Reading a Minibinder Interface on a DUF1488 Protein

The target, a DUF1488 domain-containing protein from Burkholderiaceae: MNIHYSNDAPRFDGANLQLHFVAEVDGEALDCAITAEALEDHFGAQSALEGPLREAFARGQSRIHAVCTRAIEQGGGAVVLHSGRFRAPNVPDVPDLPDALH

The starting 91-residue minibinder: MADTREERERRRFFLRLYYEHKQRLANRVFRSANPSTDREELEEIFSDQLELLREKLEEIARNPEEREYAERLIEELRREIDRRMDELYNQ

This is the structural model for those sequences.
């Protein structure tokens, strides 16, 4: 399973208070998201306004992608990352680097 | 100043109302606006909509801090409206 993320800015979804981003899984685009609550709780967003959320997403992009990758691998599809996904103990804040051999 | 889970949840509630209203307002702009529309008439529509949102947020605010937050959201929407108006009339 090859999972890649673009560097494009995430899409703001104000009605659901979420930022959406694309995970490309074996060439297929999945619409994934992270909630404003998760960004406030774990990535330092000062509020659920679009600007602060985008700043928090940028600060946490590598960790958000790593958690998203694990969620896709477990559930097999697009995911909305709620705050509980980031409460797992002591996972290093290291980006998940692609490896051609896996 | 303490920023409790309940206070954050209340702010998110205000923001959901704000974003719902903002989306409704954008839809009215697209239906009502083109460069030939009188700018003052369109500004009156926006002023009425801002006042409706203010009334809704003030009805649900429980304390002075929430009222202050509501005023900040109204100001944010006014700035967005001004930006959109400038874009529409080529400013």
């Amino acid at each position: 399973m090859n999972i890649h993320y673009s560097n494009d800015a995430p899409r703001f979804d104000g009605a659901n208070l979420q930022l959406h981003f694309v995970a490309e899984v074996d060439g297929e685009a999945l619409d994934c998201a992270i909630t404003a609550e998760a960004l406030e709780d774990h990535f330092g967003a000062q509020s659920a306004l679009e600007g602060p959320l985008r700043e928090a997403f940028a600060r946490g992009q590598s960790r958000i992608h790593a958690v998203c990758t694990r969620a896709i691998e477990q559930g097999g599809g697009a995911v909305v990352l709620h705050s509980g996904r980031f409460r797992a103990p002591n996972v290093p804040d290291v980006p998940d680097l692609p490896d051609a051999l896996h | 100043m303490a920023d409790t889970r309940e206070e954050r949840e209340r702010r998110r509630f205000f923001l959901r109302l704000y974003y719902e209203h903002k989306q409704r307002l954008a839809n009215r702009v697209f239906r009502s606006a083109n460069p030939s529309t009188d700018r003052e008439e369109l500004e009156e529509i926006f002023s009425d909509q801002l006042e409706l949102l203010r009334e809704k947020l003030e009805e649900i605010a429980r304390n002075p801090e929430e009222r202050e937050y509501a005023e900040r959201l109204i100001e944010e929407l006014r700035r967005e409206i001004d930006r959109r108006m400038d874009e529409l009339y080529n400013q």

The target site comprises strand residues F12, D13 and L17, loop residues G14, A15, N16, A48 and L49, and helical residues A36, E37, E40 and D41. All structures and outcomes here come from computation, not experiment. Substitutions are always in the binder, and each variant is compared with the parent sequence, the best design so far.

Problem. The starting design has no reliable pose, so its first-helix residues L15, R16 and Y19 have no known partners. Would you expect L15→W/R16→L/Y19→S to destabilise the complex?

Solution. Yes, the complex is predicted to be less stable. The pose remains uncertain, leaving no contacts to explain why.

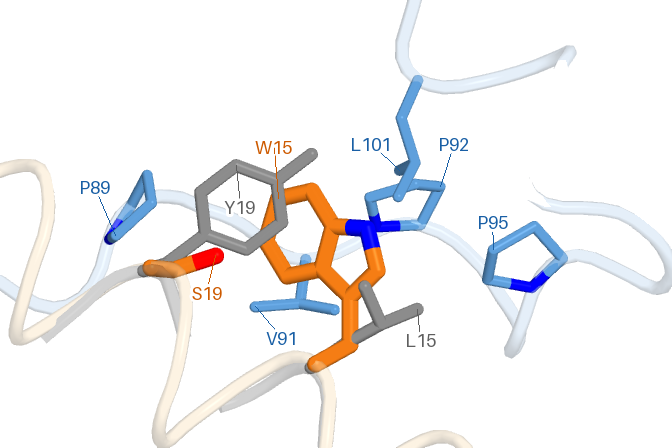
L15→W and Y19→S near target P89, V91 and P92, with the old binder overlaid on the new pose (old side chains gray, new orange, target blue). In every panel, a dashed line is a polar contact in that particular model; the text counts only contacts that most of the models share.

Problem. Binder E20 and Q23, in the first helix, and E51, in the second, also lack defined contacts. Could E20→Q/Q23→E/E51→A boost affinity?

Solution. Yes, predicted binding improves, and this becomes the parent sequence. Q20 rests against target A15, E23 grazes it, and A51 makes no lasting contact. A neutral amide may suit this loop better than a carboxylate, though the substitutions cannot be credited separately.

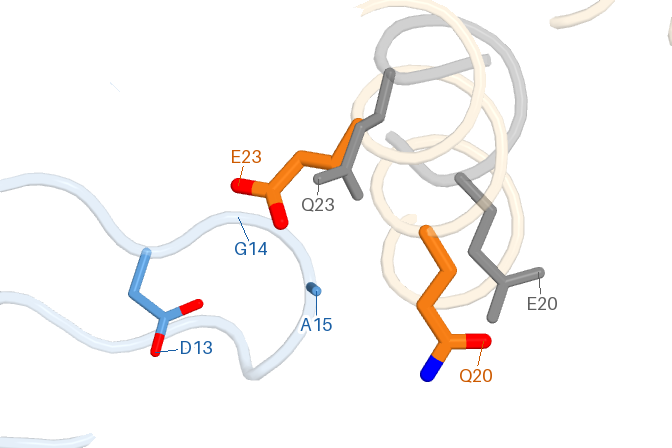
E20→Q and Q23→E beside target D13, G14 and A15.

Problem. Binder R16 lies against target L17, and Y19 against target F12, G14 and L17, while second-helix L57 has no stable partner. Is R16→K/Y19→H/L57→V at least as good as the parent sequence?

Solution. Yes, it is predicted to surpass it, and it becomes the new parent. K16 touches target N16 as well as L17, H19 keeps F12 and G14, and V57 stays off the interface. Binder L15 now reaches target L17, perhaps because the smaller ring at 19 leaves room.

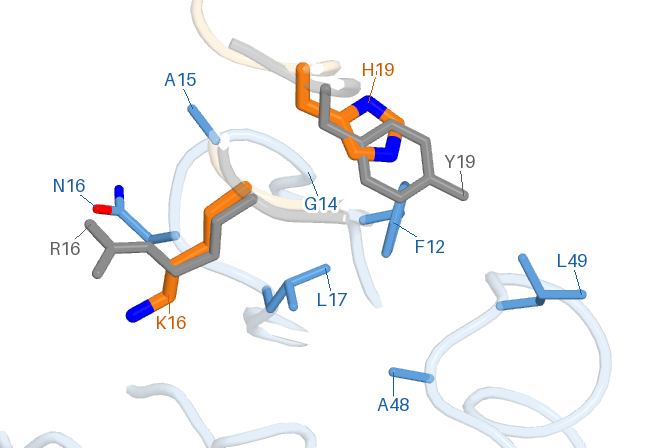
R16→K and Y19→H with target F12, G14, N16 and L17.

Problem. Binder R5 forms a salt bridge with target D41 but sits near R87. Binder R12 lies against target L17, A36, E37 and A48 and pairs with E37 and E40, while binder E23 grazes target A15. True or false: R5→K/R12→K/E23→T changes binding very little.

Solution. False; predicted binding deteriorates sharply, and no reliable pose remains. Both lysines keep the positive charge, so arginine's broad, multiply hydrogen-bonding tip may matter, although the change at 23 could also contribute.

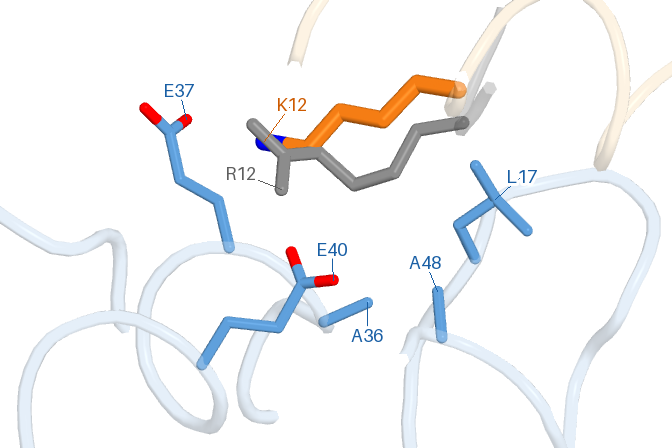
R12→K among target L17, A36, E37, E40 and A48.

Problem. In the first helix, binder R8 brushes target E40 and D41, and binder E9 sits near the like-charged target E37. Does R8→H/E9→M hurt binding?

Solution. Yes, modelled binding suffers badly and the pose becomes uncertain. Any relief from repulsion at 9 may be outweighed by losing a cation beside the acidic helix.

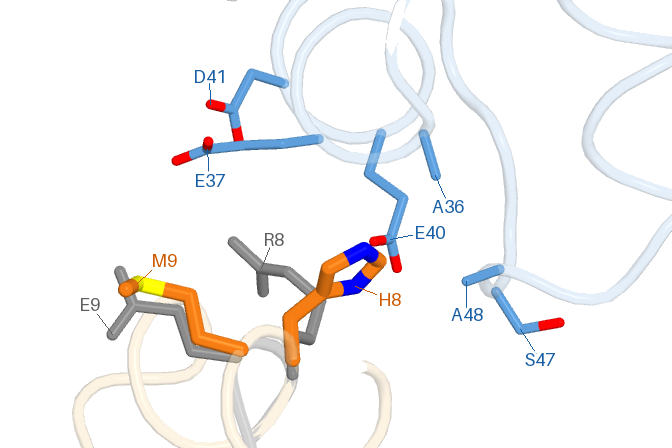
R8→H and E9→M near target E37, E40 and D41, overlaid on the parent's pose.

Problem. Binder R12 bridges target E37 and E40, and binder K16 lies against target N16 and L17. Would you expect R12→N/K16→M to destabilise the complex?

Solution. Yes, it is predicted to be far less stable, with no dependable pose. Asparagine is short and neutral, so it probably cannot replace arginine's salt bridges or packing.

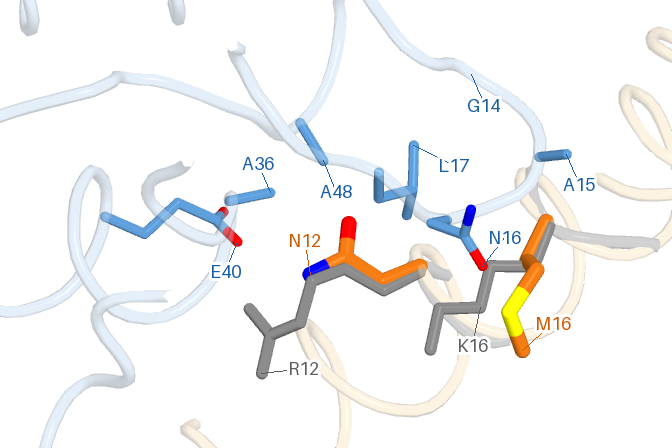
R12→N and K16→M near target N16, L17 and E40, overlaid on the parent's pose.

Problem. Binder R8 lightly touches target E40 and D41, and binder E9 neighbours target E37. Could R8→K/E9→F boost affinity?

Solution. No, predicted affinity drops steeply and the pose is unresolved. Keeping a cation at 8 while removing the acid at 9 is not enough; phenylalanine may be ill suited to such charged surroundings.

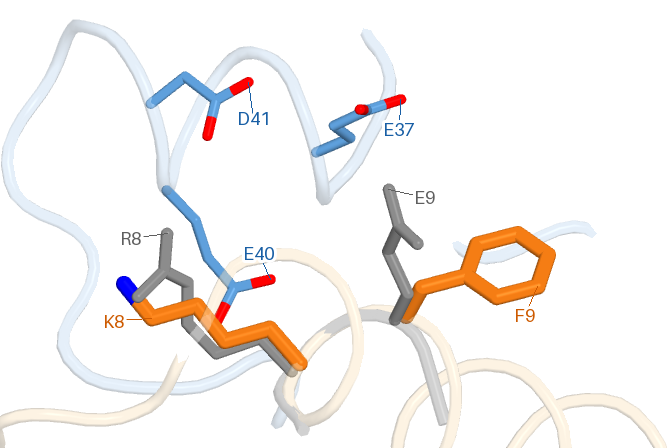
R8→K and E9→F near target E37, E40 and D41, overlaid on the parent's pose.

Problem. Binder R8 skims the acidic helix, L15 nestles against target L17, A48 and L49, and K16 meets target N16 and L17. Does R8→N/L15→V/K16→Y at least match the parent sequence?

Solution. No, it is predicted to fall far short, without a settled pose. Valine may be too short to span the hydrophobic patch, and two positive charges go as well.

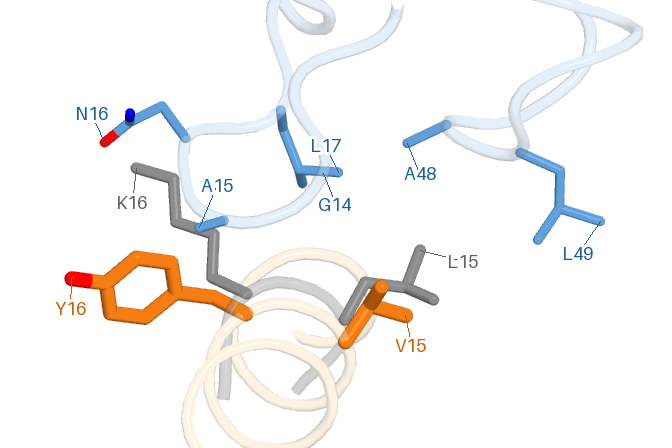
L15→V and K16→Y near target N16, L17, A48 and L49, overlaid on the parent's pose.

Problem. Binder R8 just reaches target E40 and D41, and L15 spans target L17, A48 and L49. True or false: R8→K/L15→I changes binding very little.

Solution. False; computed binding is much weaker. K8 holds no contact, and I15 keeps A48 and L49 but misses L17. Binder R12 loses its salt bridge to target E37, and R5 no longer neighbours target R87. Isoleucine branches closer to the backbone than leucine, which may shift how the helix sits.

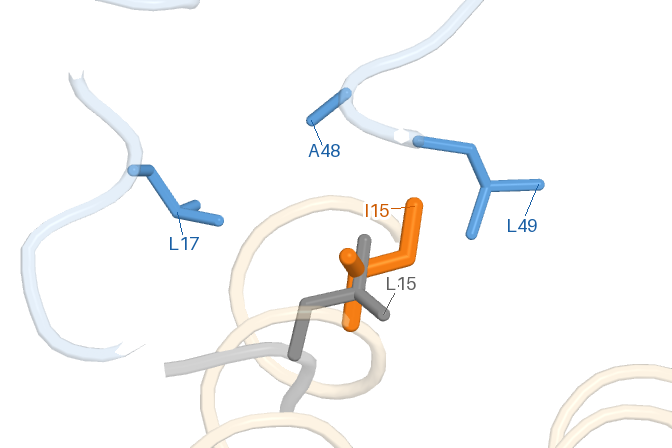
L15→I with target L17, A48 and L49.

Problem. Binder R5 pairs with target D41, R12 pairs with E37 and E40, and E23 skims target A15. Does R5→Q/R12→Y/E23→I hurt binding?

Solution. Yes, predicted binding suffers greatly. Q5 only grazes target E37, and I23 has no lasting partner. Y12 lies against target L17, E37 and E40 and hydrogen-bonds to E40. Binder R8 now pairs with target E37, and binder Y18 touches L49, but these gains apparently cannot replace the original salt bridges.

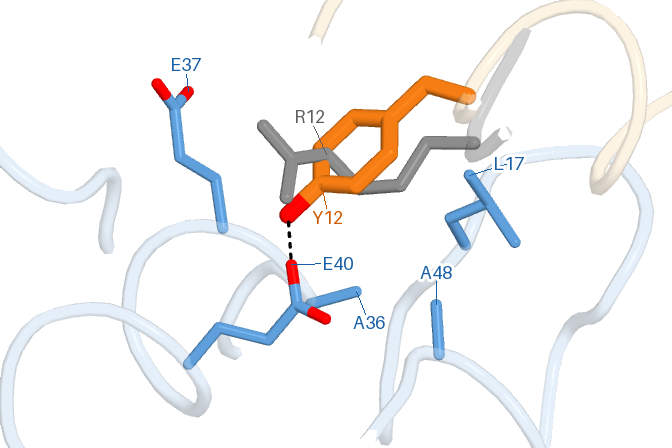
R12→Y among target L17, A36, E37, E40 and A48.

Problem. Binder K16 rests on target N16 and L17, and E23 makes slight contact with target A15. Would you expect K16→W/E23→A to destabilise the complex?

Solution. Yes, modelled stability falls sharply and no clear pose survives. Tryptophan may be too bulky where a flexible chain lay along the loop.

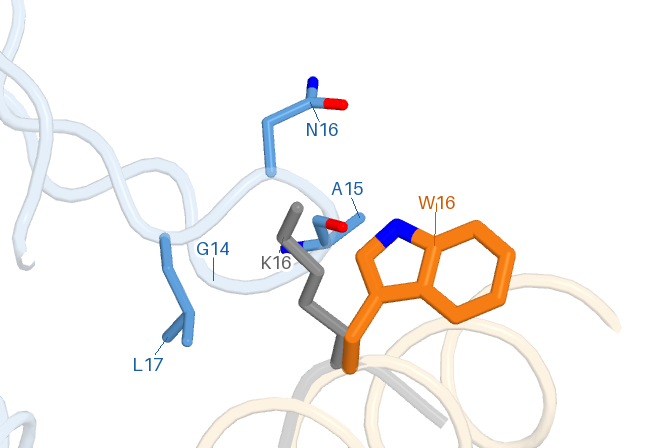
K16→W near target N16 and L17, overlaid on the parent's pose.

Problem. Binder R5 and R12 pair with the target's acidic helix, and K16 touches target N16 and L17. Could R5→Q/R12→Q/K16→R boost affinity?

Solution. No, it is expected to reduce affinity greatly, and the pose is unreliable. An earlier parent docked with R16, so suspicion falls mainly on the glutamines, which cannot form salt bridges.

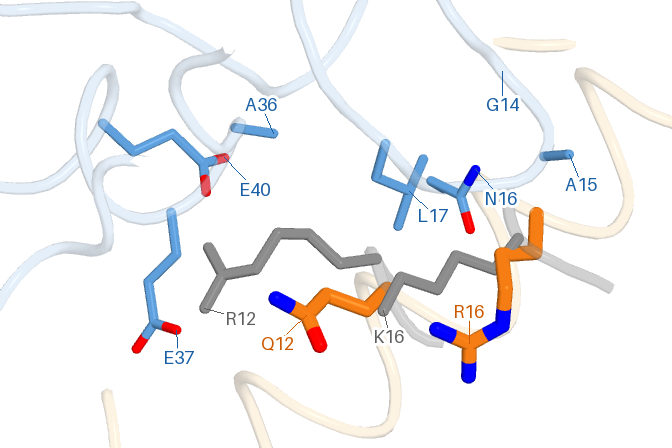
R12→Q and K16→R with target N16, L17, E37 and E40.

Problem. Binder K16 meets target N16 and L17, while first-helix F13 and R31 have no regular target partners. Is F13→K/K16→R/R31→G at least as good as the parent sequence?

Solution. No, the prediction puts it far below. R16 keeps both contacts, K13 and G31 gain none, and binder L15 loses target L49. That hardly explains so large a drop; helix-weakening glycine or the lost phenylalanine may unsettle the binder's own fold.

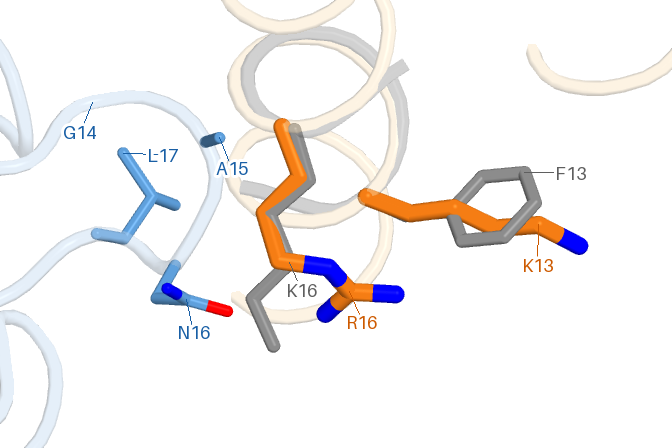
F13→K and K16→R, with target G14, A15, N16 and L17.

Problem. Binder E9 is near target E37, R12 pairs with E37 and E40, and K16 lies on target N16 and L17. True or false: E9→R/R12→Q/K16→M changes binding very little.

Solution. False; predicted binding deteriorates severely, leaving no trustworthy pose. An arginine one turn away does not rescue the variant, suggesting that the charge's placement matters.

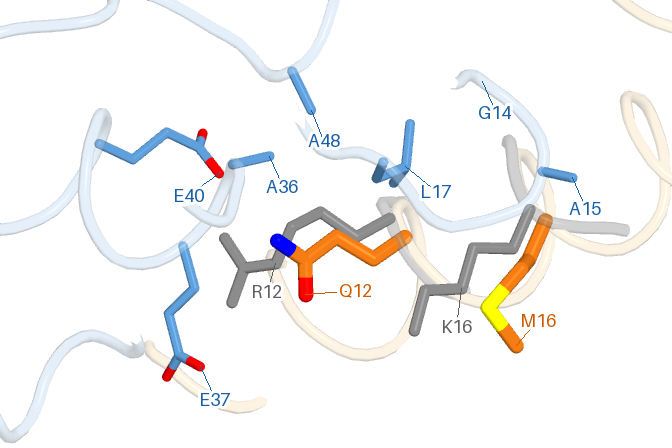
R12→Q and K16→M near target L17, E37 and E40, overlaid on the parent's pose.

Problem. Binder R5 pairs with target D41, Q20 hydrogen-bonds to the backbone of target A15, and E23 brushes that alanine. Does R5→Q/Q20→A/E23→L hurt binding?

Solution. Yes, computed binding suffers heavily and the pose is undefined. Removing polar links at both ends of the interface probably loosens the helix.

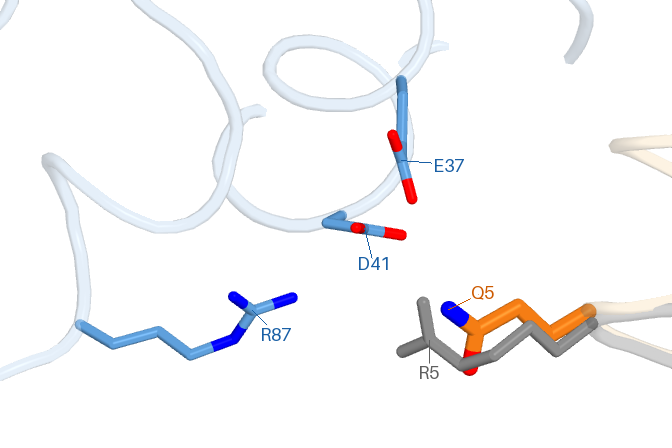
R5→Q near target E37, D41 and R87, overlaid on the parent's pose.

Problem. Binder R5 lies near target D41 and R87, and K16 against target N16 and L17. Would you expect R5→M/K16→E to destabilise the complex?

Solution. Yes, strong destabilisation is predicted, with no firm pose. Trading two cations for a neutral residue and an acid plausibly weakens attraction to this acidic site.

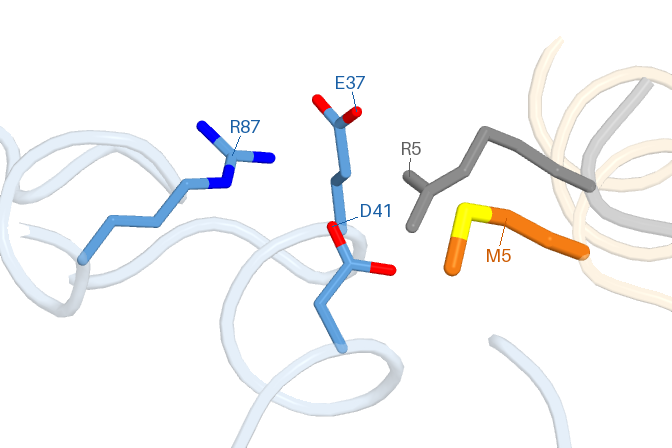
R5→M near target E37, D41 and R87, overlaid on the parent's pose.

Problem. Binder R5 and R8 face target D41, and L15 contacts target L17, A48 and L49. Could R5→L/R8→M/L15→F boost affinity?

Solution. No, modelled affinity is much lower and the pose is uncertain. Hydrophobic side chains offer the acids no partner, and phenylalanine may crowd leucine's patch.

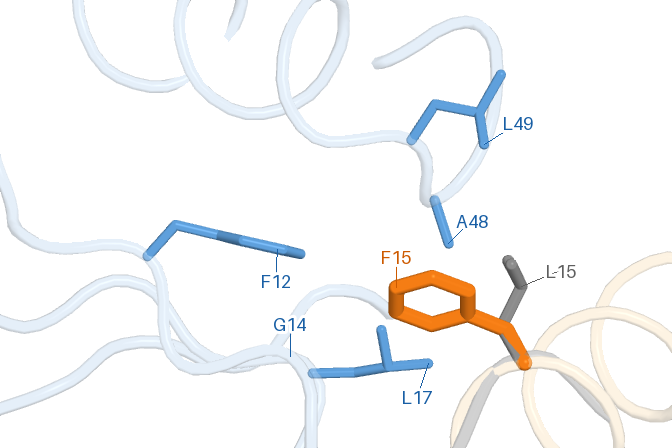
L15→F near target L17, A48 and L49, overlaid on the parent's pose.

Problem. Neither binder A2, in the N-terminal loop, nor Y69, in the third helix, keeps contact with the target. Does A2→P/Y69→I at least match the parent sequence?

Solution. Yes, it is predicted to surpass it by a wide margin, and both substitutions are kept. P2 remains off the interface, I69 grazes target L49, and binder L73 packs against that same leucine. The smaller side chain may let the third helix approach, or proline may steady the N-terminus; the contacts alone do not account for the gain.

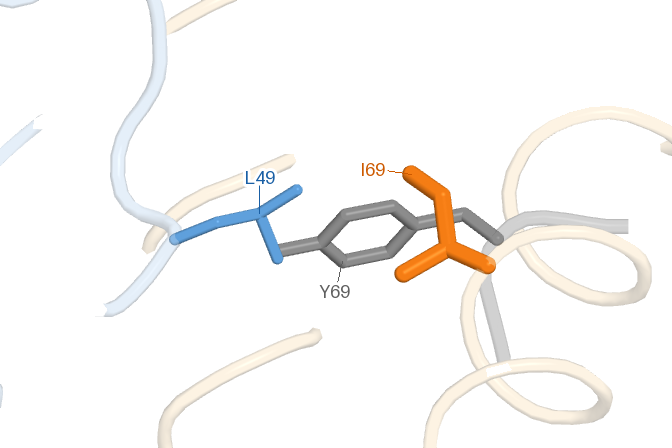
Y69→I beside target L49, with the old binder overlaid on the new pose.

That variant is the best overall, with a confidently modelled interface and far better predicted binding than the start. It carries A2→P/R16→K/Y19→H/E20→Q/Q23→E/E51→A/L57→V/Y69→I.

Its sequence: MPDTREERERRRFFLKLYHQHKERLANRVFRSANPSTDREELEEIFSDQLALLREKVEEIARNPEEREIAERLIEELRREIDRRMDELYNQ

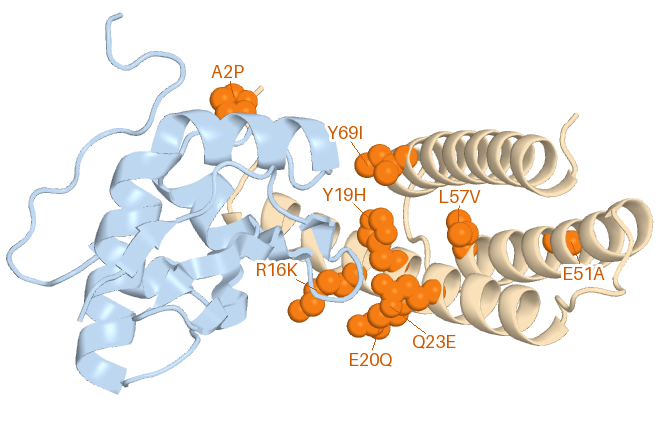
The final complex, with the target pale blue, the binder pale orange and side chains that differ from the start as orange spheres.

The predictions favor an interface carried by the binder's first helix. Position 12 suits arginine, which pairs with target E37 and E40 while packing against L17, A36 and A48. Position 15 suits leucine, spanning target L17, A48 and L49. Along the target's strand and loop, the favored binder residues are flexible K16 against N16 and L17, compact H19 against F12 and G14, and Q20 hydrogen-bonding to the A15 backbone. Aliphatic residues at binder 69 and 73 add contact with target L49.

The predictions argue against replacing binder R12 or L15, even conservatively, and against bulky aromatics or an acid at 16. Binder R5 and R8 also seem worth keeping, although neither has a steady contact in the final model. Binder E9 and E23 remain near the like-charged target E37 and D13, yet no variant replacing either scored a predicted gain. Because every variant combines substitutions, these preferences for individual positions remain inferences.